Q: The target is a C2 domain-containing protein from Salvia.

Target sequence: MECRKFEIILVSANNLPDVRSFGRLKVYAEVSINGEPDTSMRTTVDTDGETNPRWNFPLEYTIEEASLQNPGLVVGVKLYCERTLGDRYIGEVNISVKGLFDYGPRVENVLTYTVDGAEGGKLNILYNFGNKFLAPKLSLGMKVLDAGLKVMVQGTLFFLTEDFKDL

Starting minibinder: SEEEKFEKKAKKVEKKLLKSVKEQIKEEDLNLDPDSYEVKVVDEGGTKILKMWVKKKDGSAEYQVARFDFSLKDAEIVLPPGL

Predicted complex (target, then binder):
Amino acid sequence: MECRKFEIILVSANNLPDVRSFGRLKVYAEVSINGEPDTSMRTTVDTDGETNPRWNFPLEYTIEEASLQNPGLVVGVKLYCERTLGDRYIGEVNISVKGLFDYGPRVENVLTYTVDGAEGGKLNILYNFGNKFLAPKLSLGMKVLDAGLKVMVQGTLFFLTEDFKDL
Amino acid sequence: SEEEKFEKKAKKVEKKLLKSVKEQIKEEDLNLDPDSYEVKVVDEGGTKILKMWVKKKDGSAEYQVARFDFSLKDAEIVLPPGL
């Protein structure tokens, strides 16, 4: 199976709404592919920039070469405000991975996206795609994110409600 | 207080999830450091979700390995592929 590394760098965000009643706005980003929980990763929490966080945080995915031609392959970025009793959603950006790949294998200047749900908010990223490589075996962990090619997500478990009933 | 009651419930959930996550990391010999775990509660669509995050052994990435929906009382352990 031919694959490429896809690196996305969560550089910064700007003009985020201040959703806190008090204290500093502490922001992190959660990133996933097509909303799949097993692809979910996050940045560190920025504690200094408040409504203009800066992370410079690289995240990496391995993507099947054929999947880069699928316009349905989306990298999603959700922004959260860290809070003691529950983090608060700020907004999100959804970016076509095929769109990035067609634009070019990398960029030297940040790309800016409007943050949905965060009036006036912007997200700044960089990205790059590595060279093609052949996966020497289709490891059990390799996922096809397109529903048309059915590879089960390894390790998904559901606990019965009974295990948590006294909650 | 209601906050204290919720924190107690969340701690019980954390303990149950962590036990299962540690067992799966060991059983599958995954490249994750279970002692790095961090729990975050988020508000998604009007419901509270507990998310458990665990770092790769080299610290280069942090993955969501478990979730619990407090409304549905539904838990999910999700182990990243190909670590």

All structures and binding effects here are computed predictions, not measurements.

Suppose K9V + K40M are introduced into the binder. What happens to its binding?

A: Predicted binding weakens greatly, with no reliable binding arrangement. Originally, the binder's helical K9 rests against target L167, while its strand residue K40 forms salt bridges with target E82 and D87. Methionine cannot pair with those acids, a plausible cause, though K9V may contribute.

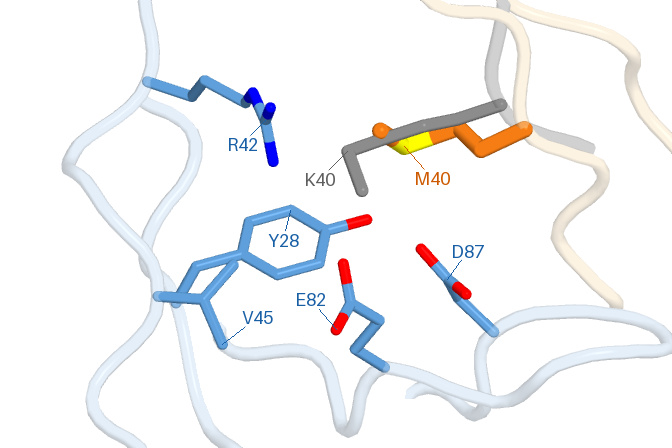
K40M near target R42, E82 and D87, with the old side chain gray, the new one orange and target residues blue. The close-ups each come from a single predicted structure, whose polar contacts are dashed; the description keeps to bonds found in a majority of the models.

Q: Does E38R cost us any binding?

A: Yes, the predicted loss is large, and the placement becomes uncertain. Binder E38, in the first strand, forms a salt bridge with target R42. Arginine probably turns that attraction into repulsion, despite the acidic target E82 nearby.

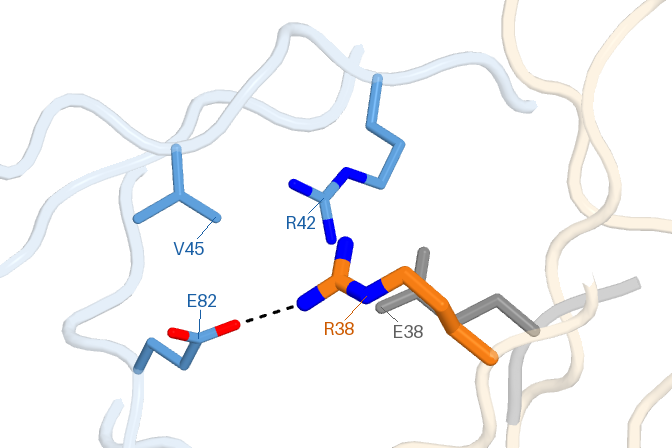
E38R near target R42 and E82.

Q: Imagine a version differing only by E3W. How does its affinity compare?

A: Predicted affinity is roughly unchanged. Near the start of the binder's helix, E3 grazes target L85. Tryptophan lies against that leucine more fully, apparently without benefit, so the starting design remains the current lead.

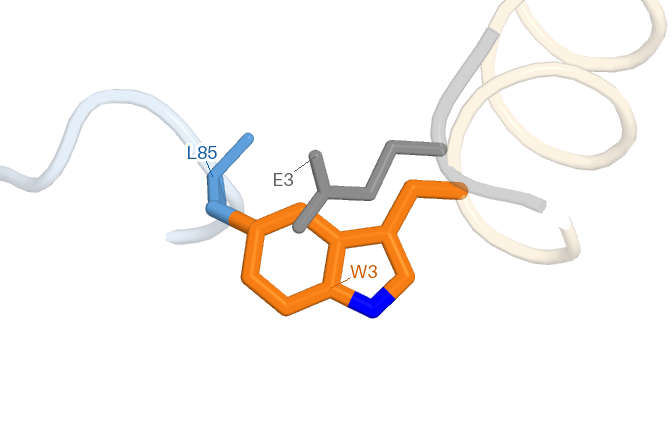
E3W beside target L85.

Q: Were the binder to carry K12E + Y63F, how would it fare?

A: It is predicted to be on par with the current lead. Binder position 12 still touches target L167, and the ring at 63 still meets target M41. Neither contact seems to need the original charge or hydroxyl.

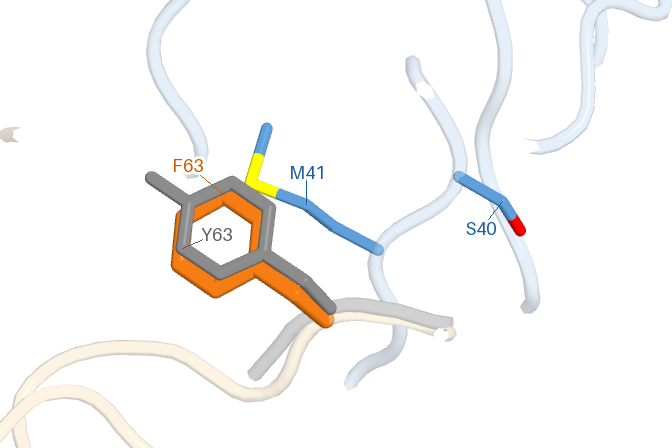
Y63F near target S40 and M41.

Q: Suppose we introduce E44L + K51Q. What happens?

A: Binding is expected to weaken sharply, and no dependable complex emerges. In the current lead, binder E44 hydrogen-bonds to target Y80, and K51, on the second strand, pairs with target E30. Leucine cannot make that hydrogen bond and glutamine lacks the charge; either loss could matter.

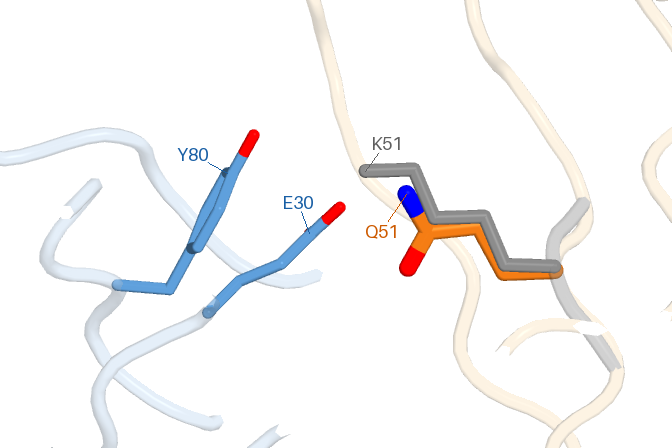
K51Q, laid onto the earlier design's pose, near target E30 and Y80.

Q: Does Q64Y cost us anything?

A: Yes, much of the predicted binding is lost, along with a well-defined placement. Binder Q64, in the third strand, hydrogen-bonds to target E30 and S40 and pairs backbones with S40. A bulky, rigid tyrosine probably cannot fit where that amide sits.

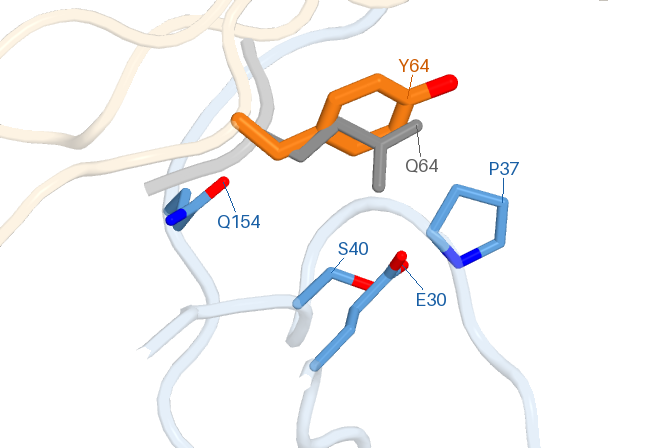
Q64Y near target E30, P37 and S40.

Q: Imagine a version with E28R + P81S. How does it compare?

A: Its computed affinity is comparable. Binder position 28, in the helix, has no lasting target contact with either charge. In the binder's tail, P81 brushes target G141 and serine brushes L140 instead, so little is at stake.

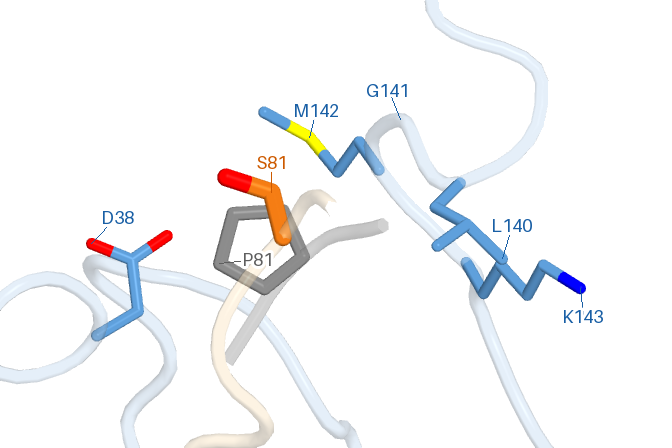
P81S near target L140 and G141.

Q: How would the binder fare with W53Q + L79E?

A: Far worse, by prediction, with no convincing docked structure. Binder W53, on the second strand, lies across target E30, S40, M41 and R42, whereas L79 only skims target Q154 and G155. Losing the broad ring is the likelier cause, but the mutations are not separated.

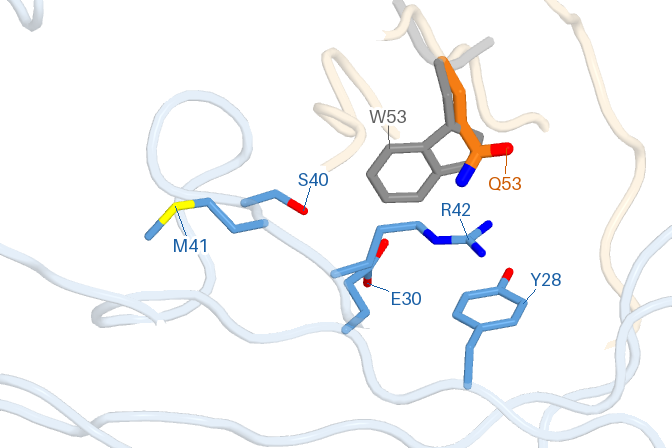
W53Q near target E30, S40, M41 and R42.

Q: Suppose E3I + E76L are introduced. What happens?

A: Predicted binding weakens. Binder I3 settles against target L85, and position 76, in the fourth strand, trades target T156 for P37, L157 and F159. Binder D74 and A75 also gain hydrogen bonds to target T161 and L160. These seemingly favorable contacts do not explain the decline.

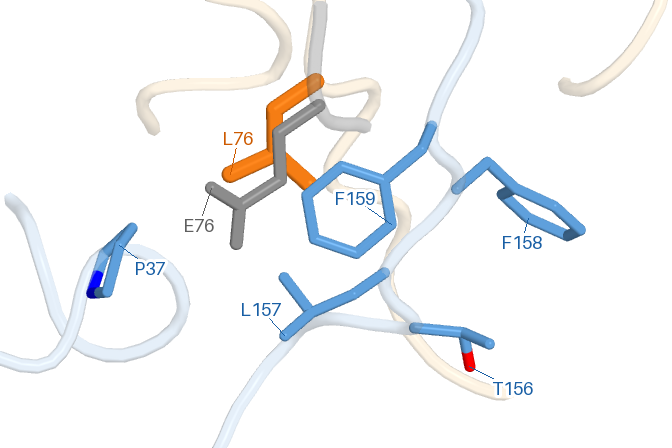
E76L near target P37, T156, L157 and F159.

Q: Does K40R cost us binding?

A: No, it gains predicted binding and becomes the current lead. Binder K40 bridges target E82 and D87 but sits near the positive target R42. Arginine keeps the D87 salt bridge, lies against both acids and adds a hydrogen bond to the target's R83 backbone. Its broad guanidinium group probably suits this acidic site better.

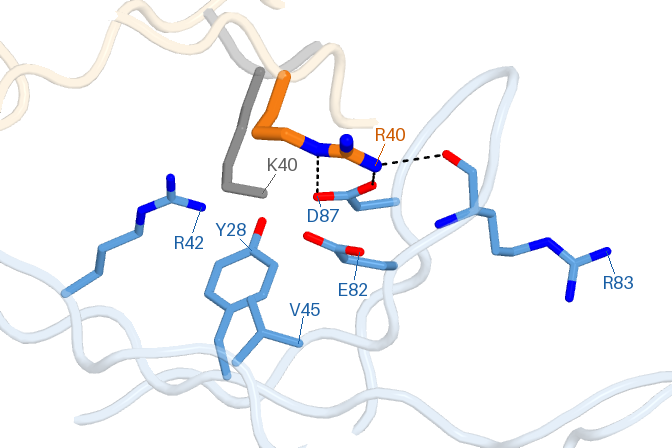
K40R near target R42, E82, R83 and D87.

Q: Imagine adding E62A + G82N. How does affinity compare?

A: It is predicted to be lower. Binder E62, in the third strand, lies along target R42 and forms a salt bridge with it; alanine retains only the backbone hydrogen bond. That loss seems the likelier cause, since the binder's new N82 merely grazes target Q154.

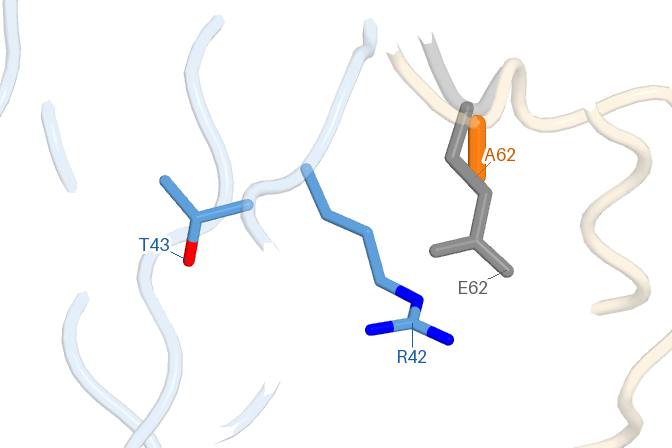
E62A near target R42 and T43.

Q: Were the binder to carry E38D + G82N, how would it fare?

A: Better, according to the prediction, and both mutations join the current lead. Binder D38 keeps the salt bridge to target R42 and remains near target E82, while binder N82 makes no persistent contact. The shorter acid may fit better, but the contacts do not explain the gain or say which mutation supplies it.

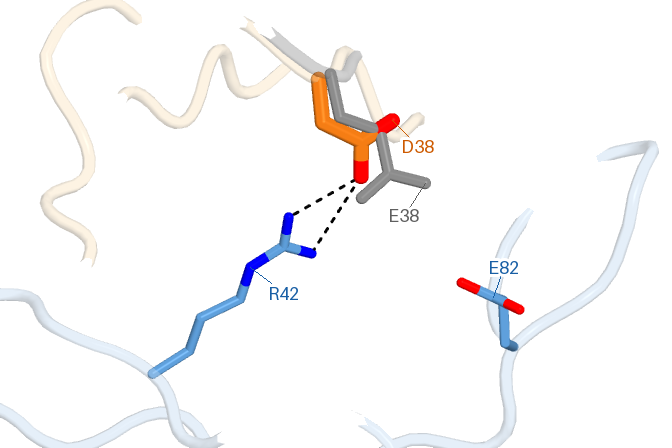
E38D near target R42 and E82.

Q: Suppose we introduce R40K + V41A. What happens?

A: Predicted binding drops steeply. Lysine at binder position 40 still pairs with target E82 and D87 but loses the hydrogen bond to the R83 backbone. Binder A41 keeps its backbone bond to target D87. This fits the earlier preference for arginine, though trimming valine may also unsettle the strand.

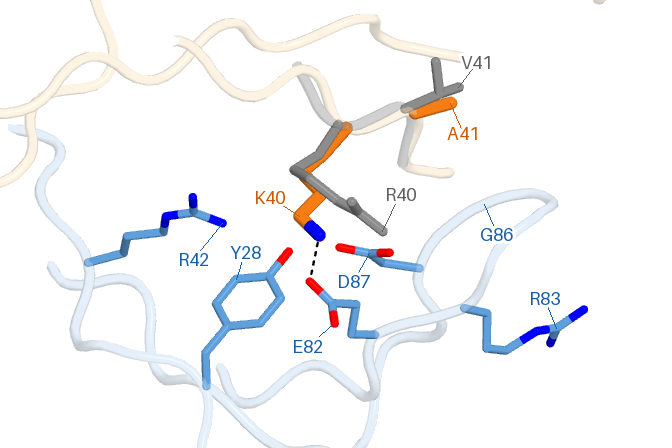
R40K + V41A near target E82, R83, G86 and D87.

Q: Does S20K + W53F cost us anything?

A: Yes, predicted binding suffers heavily, leaving the placement in doubt. The binder's helical S20 touches target F159, where a long, charged lysine may be unwelcome. Phenylalanine at binder 53 stays aromatic but offers less surface to the target's E30 and S40 to R42. Either change could be responsible.

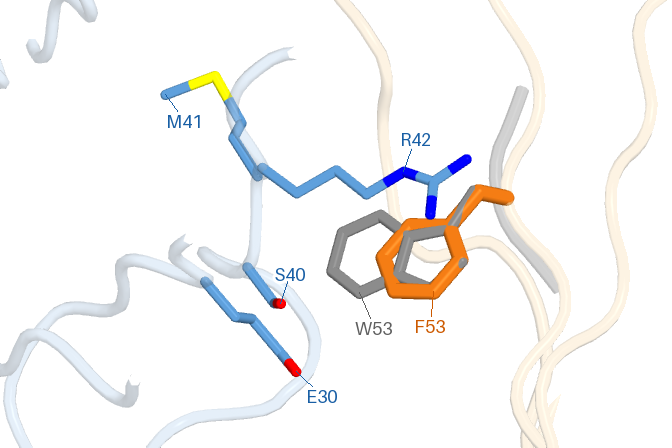
W53F near target E30, S40, M41 and R42.

Q: Imagine a version differing only by G45K. How does it compare?

A: Expected affinity is about the same. Neither glycine nor lysine in this binder loop engages the target steadily, and the mutation is not kept.

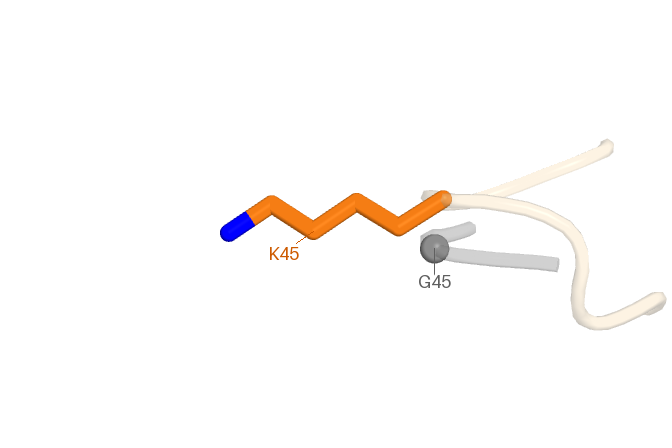
G45K, with no target residue close enough to be drawn.

Q: How would the binder fare with E44D + V78F?

A: It is predicted to bind better, and becomes the current lead. In the binder's fourth strand, V78 touches target D38, while phenylalanine also reaches P37, and aromatic rings often sit well against proline. Binder E44 by now only skims target K78 and Y80, and aspartate loses even that. The ring is a plausible source of the gain, though it is not isolated.

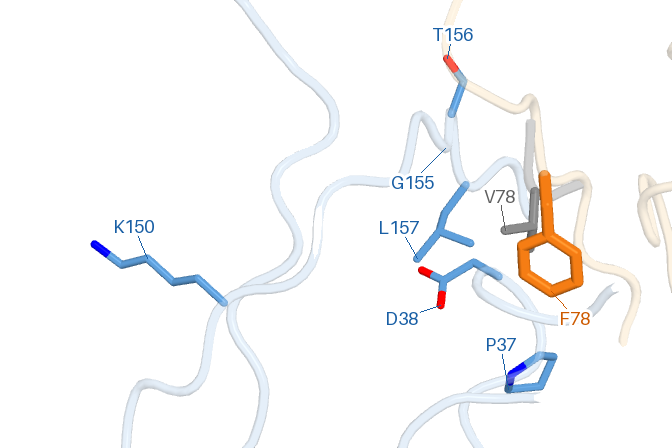
V78F near target P37 and D38.

Q: Suppose Y63R + E76R are introduced. What happens?

A: Modelled binding becomes much weaker. Binder R63 still meets target M41 and adds a hydrogen bond to the target's D38 backbone, while position 76 stays marginal near target L157. However, binder L79 loses its backbone bond to target G155, and binder P81 leaves target V153. The added positive charges may displace the tail.

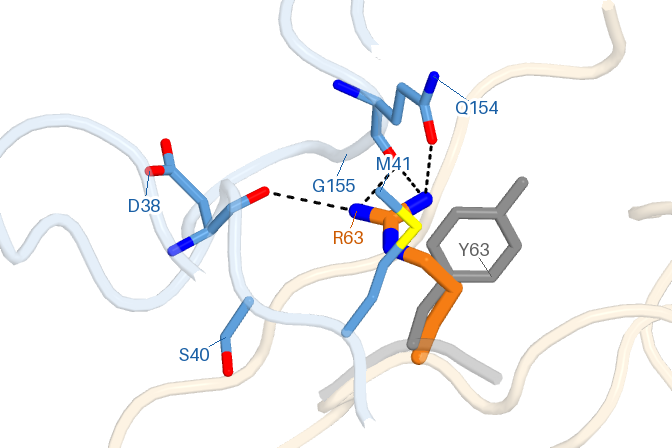
Y63R near target D38, S40 and M41.

Q: Does Q24K + F78V cost us binding?

A: Yes, predicted binding falls. The binder's helical K24 gains contact with target F158, but valine at 78 gives up target P37, touching D38, G155 and L157. The tail shifts too: binder L79 bonds to target T156 instead of G155, and P81 leaves V153. This supports phenylalanine at 78, although Q24K may share the blame.

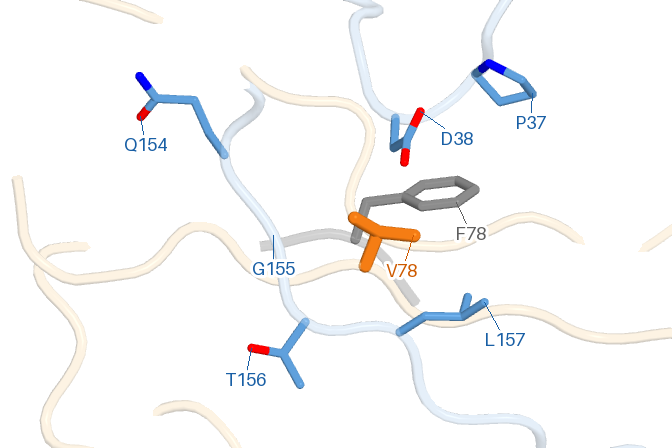
F78V near target P37, D38, G155 and L157.

Q: Which design is best overall, and what does this target want?

A: The best carries E38D + K40R + E44D + V78F + G82N. It is predicted to bind far better than the start, with a confidently modelled interface.

Final sequence: SEEEKFEKKAKKVEKKLLKSVKEQIKEEDLNLDPDSYDVRVVDDGGTKILKMWVKKKDGSAEYQVARFDFSLKDAEIFLPPNL

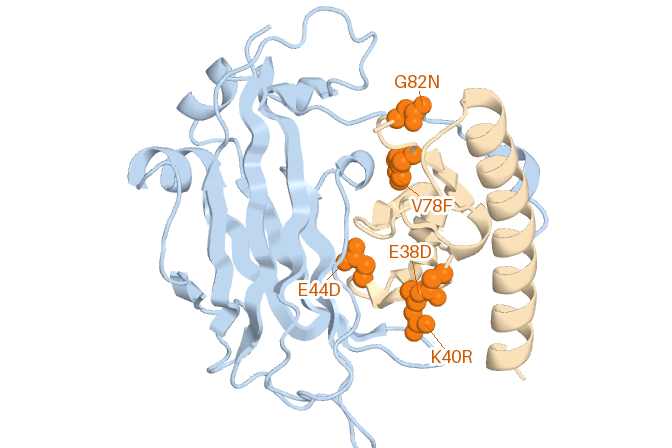
The final complex, with the target pale blue, the binder pale orange and side chains that differ from the start as orange spheres.

The predictions favor matched charges along the binder's strands: acids at 38 and 62 for target R42, arginine at 40 for target E82, D87 and the R83 backbone, and probably lysine at 51 for target E30. They favor glutamine at binder 64 beside target E30 and S40. With less certainty, since the mutations came in pairs, they favor tryptophan at 53 over target S40 to R42, an aromatic ring at 63 against target M41, and phenylalanine at 78 against target P37. Binder V13, L17, F68 and A75 provide a nonpolar seat for target F164, though they go untested.

The predictions argue against a positive charge at binder 38, a bulky ring at 64, and combinations that remove the salt bridges or shrink W53. Extra nonpolar contact at binder 3, or a new charge at 45, brings no predicted benefit.